Biochemist: The target is a Rhodococcus protein, a predicted lipoprotein with a conserved Yx(FWY)xxD motif.

Target sequence: MKKRTLLAQTVGLGAALVLLSGCGSDTAAQDAQSNSPAPKASAAPASPTPSDAAPVAQLGATSTALGDVVTDAAGYTLYWFTQDTPTTSACVGQCATIWPPTLGAPKAADGTDLPGTLGTVTRPDGGAQQAVYDGRPLYRFAKDDAPGQTNGEGVKGQWHVALVTPAPTAPAAGQ

Starting minibinder: DEEIIREAERYLREYRLSANDRQELRYYLNQFKEGMREGYSPEFMGLIYKMLRRVLNYIRAQQQ

Predicted complex (target, then binder):
């Protein structure tokens, strides 16, 4: 039982004809070699470092009547919640609508001196990282309409501005 | 309502976002969708909308 092998596969005629008439005359043709005068200008290459997948929350500081408060990058006052722990963020659902969490691993903005300990907590409502300052997960207050406002201080006796220097030995109460 | 969802989803697909901008945009987009599905009051939906718009505007300003 033999197959009829009738495959007349012929002829890859690679007529790749290279009619180089030579470079012609070295005439007035200018070299377009500088067609990219600044190709390596790396116009905002936005090439993150290889391990730069982690979100970063830039933190600032601003002077207020309540003391120096921690802010987000836009200058909005950040707050902490008395029900939180260093590892648990309790404000979820509609609470987080009024008190939006500060998302990302915290880092001091340029020119900002933040002596407190920086950390993160994983949010229970979707796993986003929330910035932690001195063991306190950070939030905005949705009813602060401009940088420098501290309208969330003392709300329900449970919300407080995040002070840059929460003095553990010298009580800030003397301020 | 659905216009801001489509806009936010387009930003997530088409813009080069920092990891934090992506996380923030996803967070508020998901919060907005949840609010619509759960029937949040107009007051709460307004708060989420405001934050979502703030994030979208910030991202757009960085693209200029």
């Amino acid at each position: 039982m033999k197959k009829r092998t009738l495959l007349a596969q012929t002829v890859g005629l690679g007529a790749a004809l290279v009619l180089l008439s030579g470079c012609g005359s070295d005439t007035a043709a200018q070299d377009a070699q500088s067609n990219s005068p600044a190709p390596k200008a790396s116009a905002a290459p936005a090439s993150p470092t290889p391990s730069d997948a982690a979100p970063v929350a830039q933190l600032g500081a601003t002077s207020t009547a309540l003391g120096d408060v921690v802010t987000d990058a836009a200058g909005y006052t950040l707050y902490w919640f008395t029900q939180d722990t260093p590892t648990t963020s309790a404000c979820v659902g509609q609470c987080a609508t009024i008190w939006p969490p500060t998302l990302g691993a915290p880092k001091a903005a340029d020119g900002t001196d933040l002596p407190g300990t920086l950390g993160t907590v994983t949010r229970p409502d979707g796993g986003a990282q929330q910035a932690v300052y001195d063991g306190r997960p950070l939030y905005r207050f949705a009813k602060d309409d401009a940088p420098g406002q501290t309208n969330g201080e003392g709300v329900k006796g449970q919300w407080h501005v995040a002070l840059v220097t929460p003095a553990p030995t010298a009580p800030a109460a003397g301020q | 309502d659905e216009e801001i969802i489509r806009e936010a989803e387009r930003y997530l697909r088409e813009y080069r976002l920092s990891a934090n901008d992506r996380q923030e945009l996803r967070y508020y987009l998901n919060q907005f969708k949840e609010g619509m599905r759960e029937g949040y009051s107009p007051e709460f939906m307004g708060l989420i909308y405001k934050m979502l718009r703030r994030v979208l505007n910030y991202i757009r300003a960085q693209q200029q």

Structural biologist: All the structures and outcomes here are computed, not measured.

Biochemist: What does N20→I/Y28→W do to the binder?

Structural biologist: It ranks worse. In helix 2, N20 hydrogen-bonds to the backbone of target V56, and Y28 rests on target P100. Isoleucine's side chain cannot hydrogen-bond and tryptophan needs more room, but the variant has no reliable placement to show which matters.

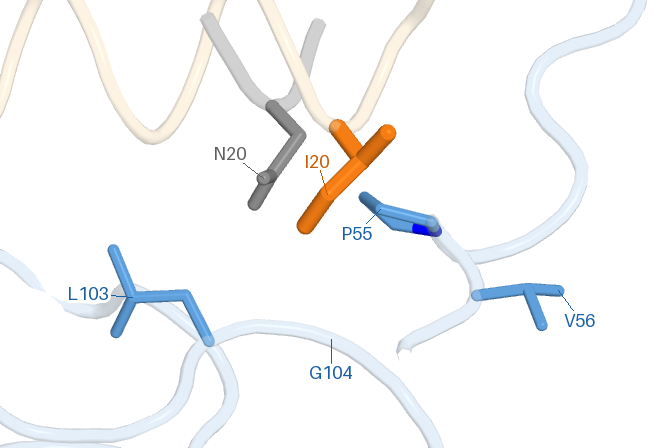
N20→I beside target P55, V56, L103 and G104, with the old side chain gray, the new orange and target residues blue. These views use one predicted model apiece and draw its polar contacts as dashes; the text follows the consensus of the predictions, so the two can differ.

Biochemist: And Y40→M/R54→N?

Structural biologist: That ranks far worse, with no trustworthy complex. The loop residue Y40 lies against target Q94, while R54, in helix 3, touches target Y76 near the like-charged R140. Losing either contact may outweigh any relief from repulsion.

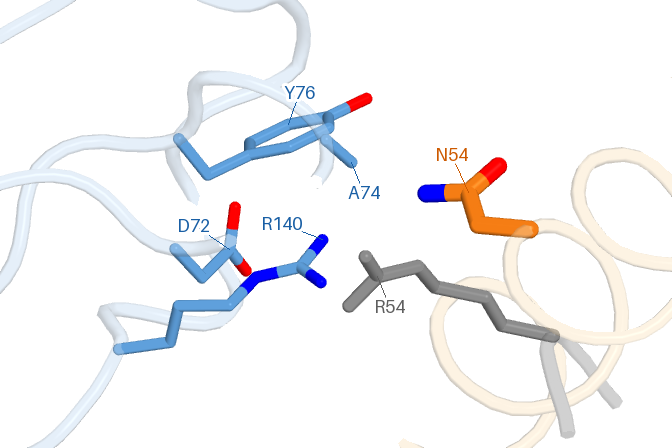
R54→N with target D72, A74, Y76 and R140.

Biochemist: How about Q31→F/Y40→N?

Structural biologist: Far less likely to bind, by the model. Q31, in helix 2, only grazes target G93, A96 and T97. Phenylalanine might crowd them, and asparagine removes the ring at 40, but the docking is too uncertain to tell.

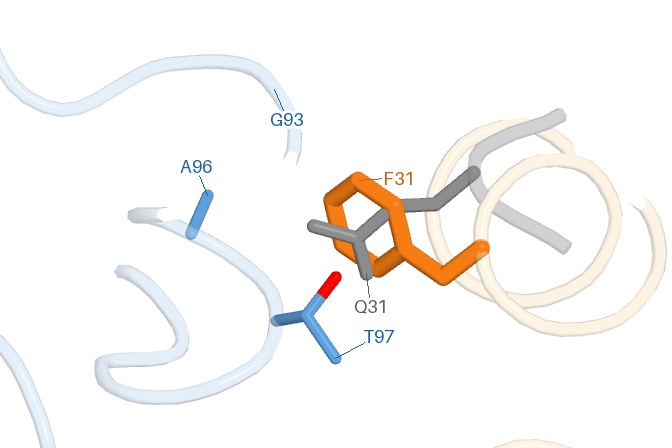
Q31→F near target G93, A96 and T97.

Biochemist: What of Q23→F/Q31→N/K50→L?

Structural biologist: It is expected to hurt badly, and no clear binding mode emerges. Q23, in helix 2, touches target P55, L103 and A128 and hydrogen-bonds to the Q129 backbone; K50, in helix 3, pairs with target D145. The new side chains can make neither polar link.

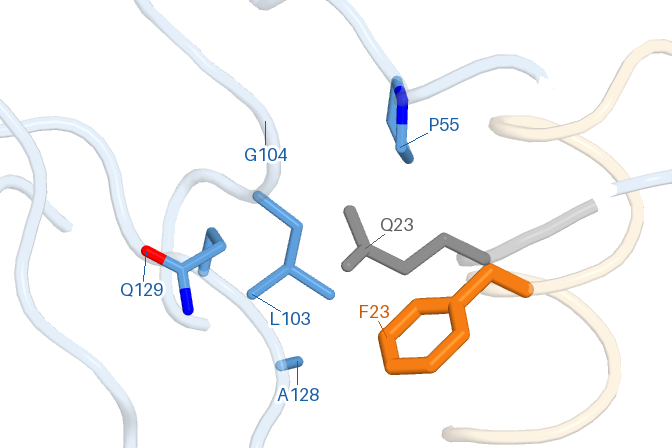
Q23→F among target P55, L103, G104, A128 and Q129.

Biochemist: Next, E24→P/E43→N/F44→I?

Structural biologist: It ranks far worse and cannot be placed reliably. Proline may distort helix 2, where E24 skims target L103. In helix 3, asparagine forfeits E43's salt bridge to target K143, and isoleucine removes the ring lying against target Q94 and I98.

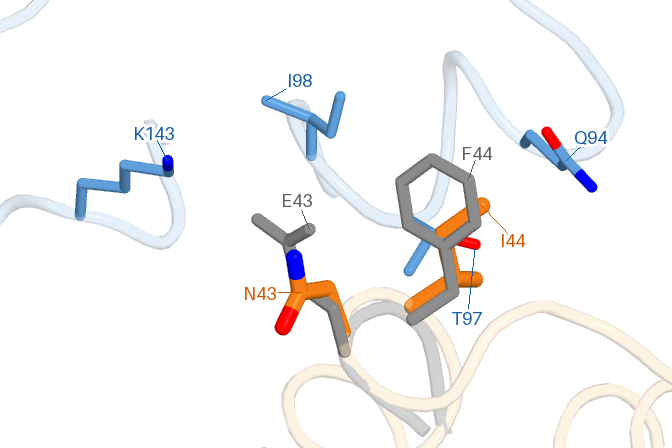
F44→I and E43→N laid onto the earlier design's pose, with target Q94, T97, I98 and K143.

Biochemist: What happens with Q23→M/Y27→M/Y40→N?

Structural biologist: The model finds binding far less likely, and the docking is unresolved. Y27, in helix 2, covers target P101 and L103 and hydrogen-bonds to D125. Methionine has neither its ring nor its hydroxyl, though the other substitutions could also be responsible.

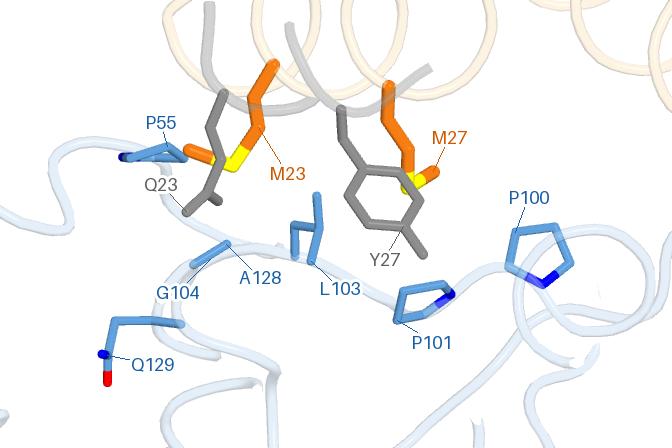
Q23→M and Y27→M with target P55, P100, P101, L103, G104, A128 and Q129.

Biochemist: And A19→V/Q23→M?

Structural biologist: It ranks about the same, so the starting design stays the running best. V19, in helix 2, adds target A54 to its P55 contact. M23 keeps target P55 and L103 and gains G104, but loses A128 and the hydrogen bond. The E43 and K50 salt bridges and R54's contact with target Y76 also go, so gains and losses may cancel.

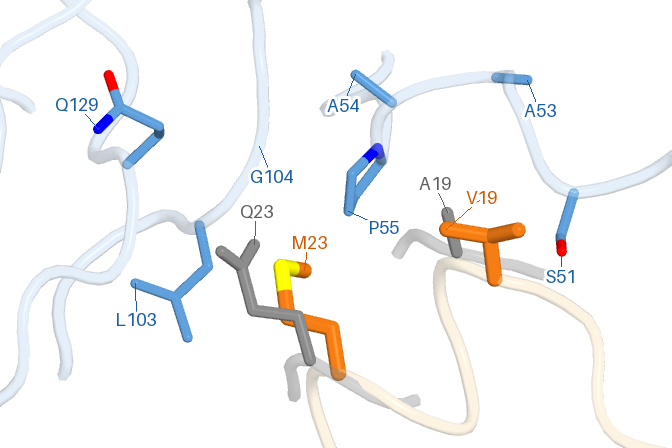
Q23→M and A19→V with target S51, A53, A54, P55, L103, G104 and Q129.

Biochemist: Where does Q23→S/Y27→W/Q31→V land?

Structural biologist: It ranks far worse, without a dependable structure. Serine shortens the reach at 23, tryptophan lacks the hydroxyl offered to target D125, and valine suits helices poorly. Any of these could contribute.

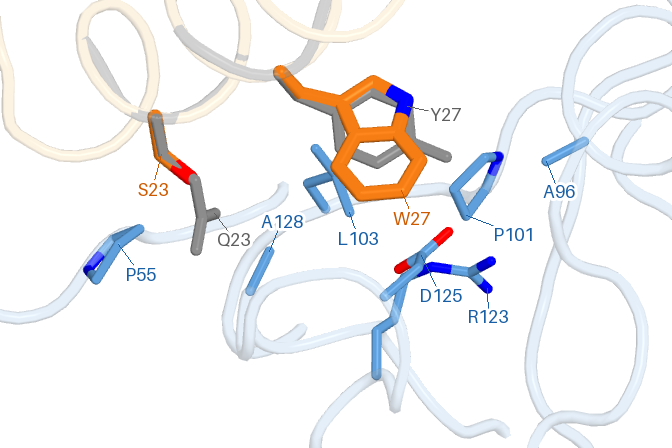
Y27→W and Q23→S laid onto the earlier design's pose, with target P55, A96, P101, L103, R123, D125 and A128.

Biochemist: What about Y40→W alone?

Structural biologist: It is expected to help, and becomes the running best. Tyrosine touches target Q94, whereas tryptophan spreads across G93, Q94 and T97. The broader ring probably covers the start of that target helix better, although R54 loses target Y76.

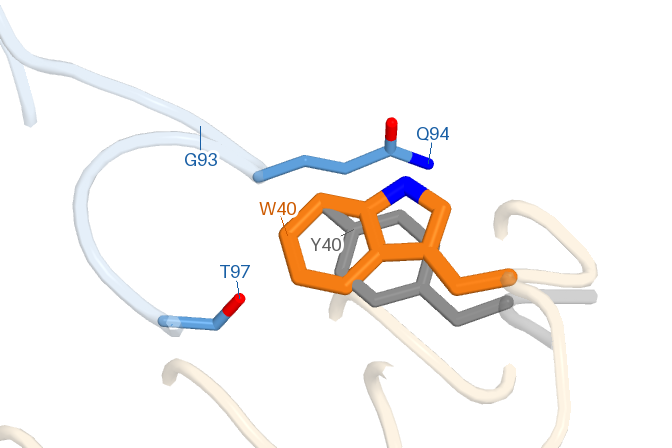
Y40→W with target G93, Q94 and T97.

Biochemist: Then L47→Y, on that design?

Structural biologist: Far less likely to bind, by the model, with no credible docking. L47, in helix 3, now nestles against target T97 and I98. I infer that a rigid, larger ring fits poorly there.

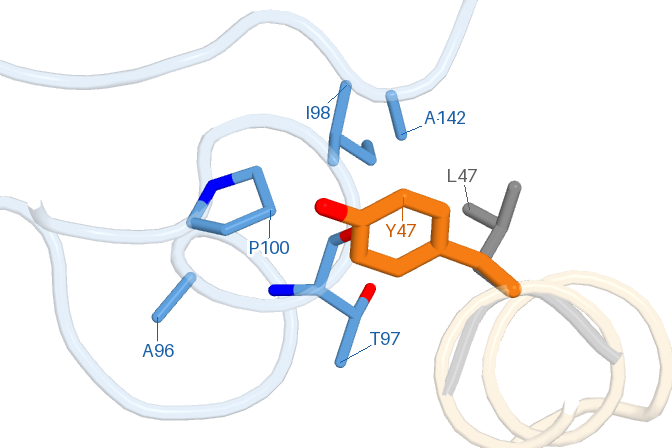
L47→Y laid onto the earlier design's pose, with target A96, T97, I98, P100 and A142.

Biochemist: How does N20→S/Y27→Q/F44→M fare?

Structural biologist: It ranks far worse, and its position is uncertain. Flexible chains replace the rings at 27, against target P101 and L103, and 44, against target Q94 and I98. Serine also offers target P55 and V56 less surface. The effects cannot be separated.

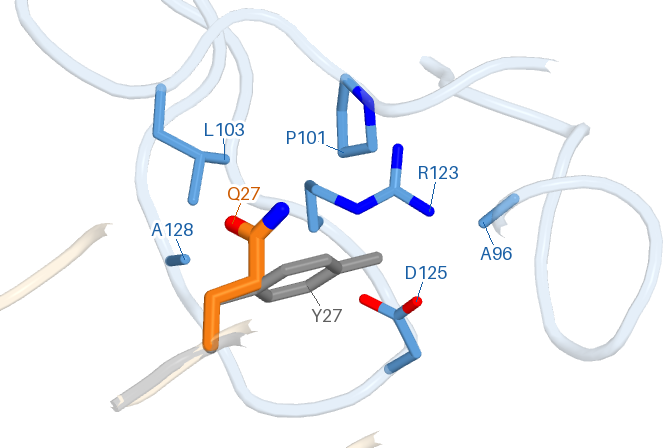
Y27→Q laid onto the earlier design's pose, with target A96, P101, L103, R123, D125 and A128.

Biochemist: And N20→T/E24→Y?

Structural biologist: This ranks better and is carried forward. T20 trades asparagine's packing against target P55 and V56 for a hydrogen bond to the V56 backbone. Where glutamate only brushed target L103, Y24 leans on it and hydrogen-bonds to its backbone. Y27 also settles against target D125, while K50 loses its salt bridge and M51 slips from target R140. Either substitution could drive the gain.

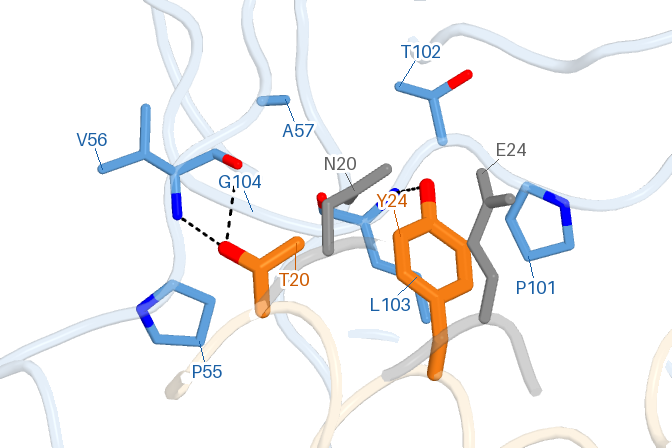
N20→T and E24→Y with target P55, V56, A57, P101, T102, L103 and G104.

Biochemist: What does E34→Y/L47→F do?

Structural biologist: It is expected to hurt greatly, and yields no convincing complex. E34, in helix 2, hardly reaches target G93. Another ring replacing L47 against target T97 and I98 fits the crowding idea, though Y34 may contribute.

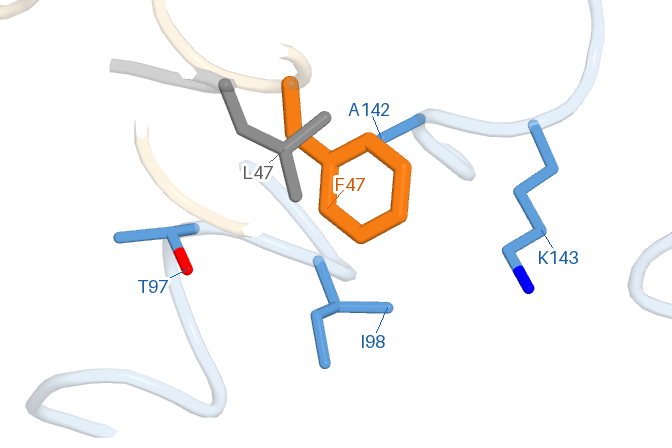
L47→F with target T97, I98, A142 and K143.

Biochemist: And F44→I by itself?

Structural biologist: It ranks far worse. Isoleucine keeps target I98 but exchanges Q94 for T97, and the binder shifts, bringing T20 against target P55. Phenylalanine's flat ring seems to seat helix 3 in a way the shorter, branched chain cannot.

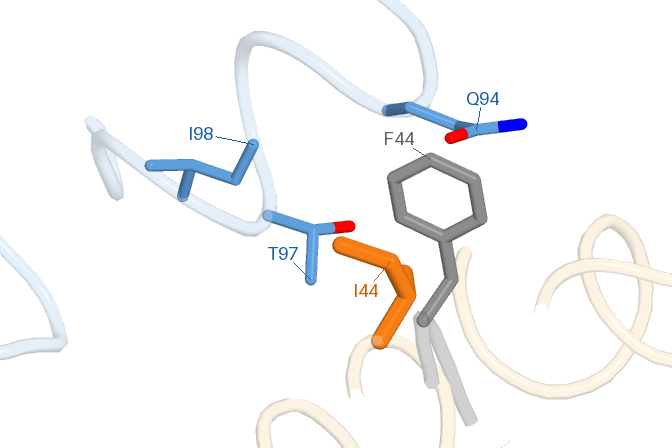
F44→I with target Q94, T97 and I98.

Biochemist: What about Q23→A/I48→A/M51→F?

Structural biologist: More likely to bind, by the model, and the new running best. A23 keeps only target P55, and A48, in helix 3, nearly lets go of target T97. On the same helix, F51 meets target P100 and A142, where methionine just skimmed R140. The binder repositions, with T20 touching target P55. Smaller side chains may let the ring settle in, but no substitution is isolated.

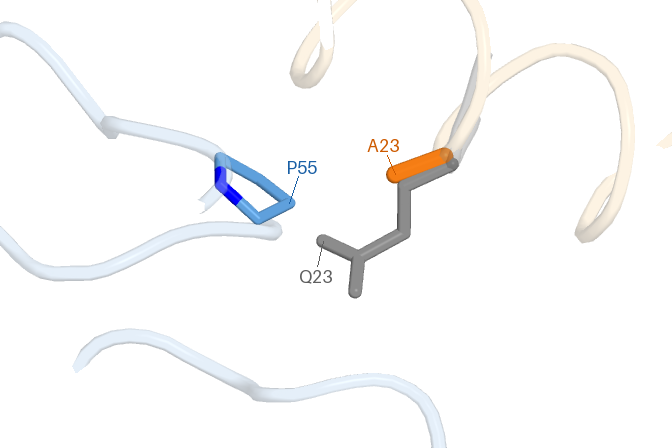
Q23→A beside target P55, with the old binder laid onto the new pose.

Biochemist: How does T20→Y/W40→Y compare?

Structural biologist: It ranks far worse. Y20 touches target P55 but loses the V56 hydrogen bond. Y40 keeps tryptophan's neighbours and adds a hydrogen bond to target Q94's backbone, so its contacts don't explain the drop. The binder shifts, and A19, Y27 and Q31 lose contacts with target A54, D125 and A96, respectively.

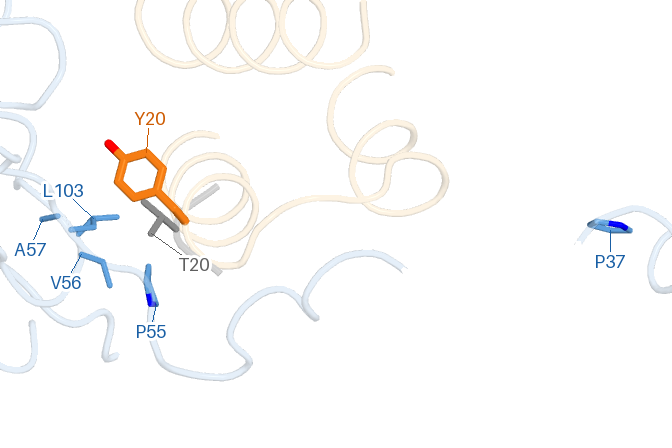
T20→Y with target P37, P55, V56, A57 and L103.

Biochemist: And Y15→L/T20→Y/F44→I?

Structural biologist: It is expected to hurt. Loop position 15 makes no steady contact either way. Y20 loses the hydrogen bond and only skims target P55, V56 and L103, while I44 touches target Q94, T97 and I98. As the binder shifts, A19 leaves target A54, L47 gains target A142, and Q31 swaps its A96 bond and T97 packing for hydrogen bonds to target G93 and T97. These gains apparently fail to compensate.

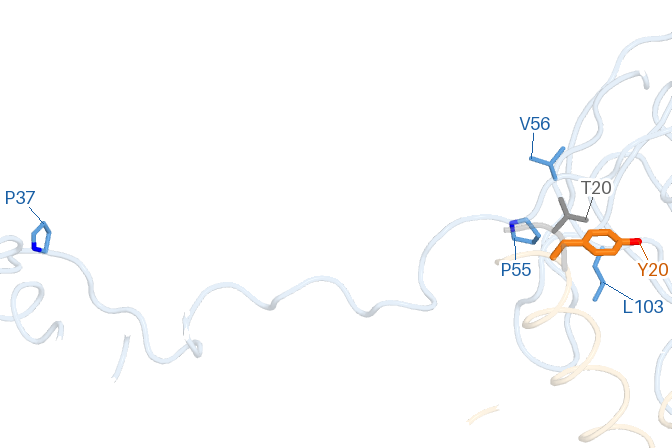
T20→Y with target P37, P55, V56 and L103.

Biochemist: Which design is best overall?

Structural biologist: The one carrying N20→T/Q23→A/E24→Y/Y40→W/I48→A/M51→F. It ranks far better than the start, and its predicted interface is confident.

Its sequence: DEEIIREAERYLREYRLSATDRAYLRYYLNQFKEGMREGWSPEFMGLAYKFLRRVLNYIRAQQQ

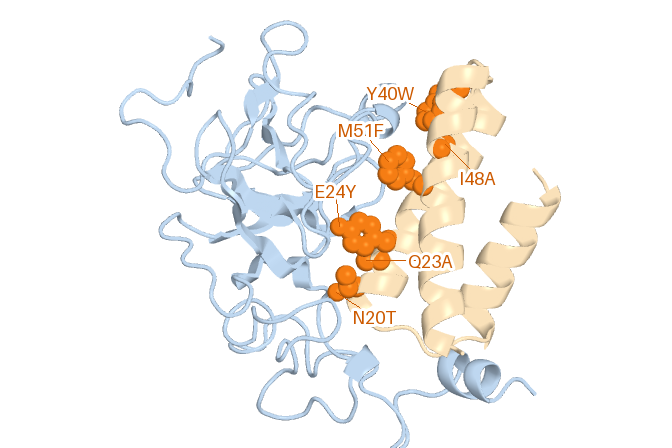
The whole final complex, with the target pale blue, the binder pale orange and side chains differing from the start as orange spheres.

Biochemist: So what does this target want?

Structural biologist: The predictions favor aromatic rings supported by small residues and hydrogen bonds. On binder helix 2, that means compact A19, T20 and A23 around target P55, with threonine bonding to the V56 backbone. Y24 grips target L103, Y27 covers target P101 and L103 while hydrogen-bonding to R123 and D125, and Y28 meets target P100. Polar Q31 bonds to target A96's backbone.

Beyond that helix, they favor broad W40 over target G93, Q94 and T97, a phenylalanine at 44 against Q94 and I98, aliphatic L47 against T97 and I98, and F51 against P100 and A142. Single substitutions support the choices at 40, 44 and 47; the rest rely on combinations or contacts alone.

The predictions argue against isoleucine at 44 and tyrosine at 47 and, less directly, against phenylalanine at 47, bulk at 20, replacing Y27, and nonaromatic residues at 40. The starting salt bridges appear dispensable.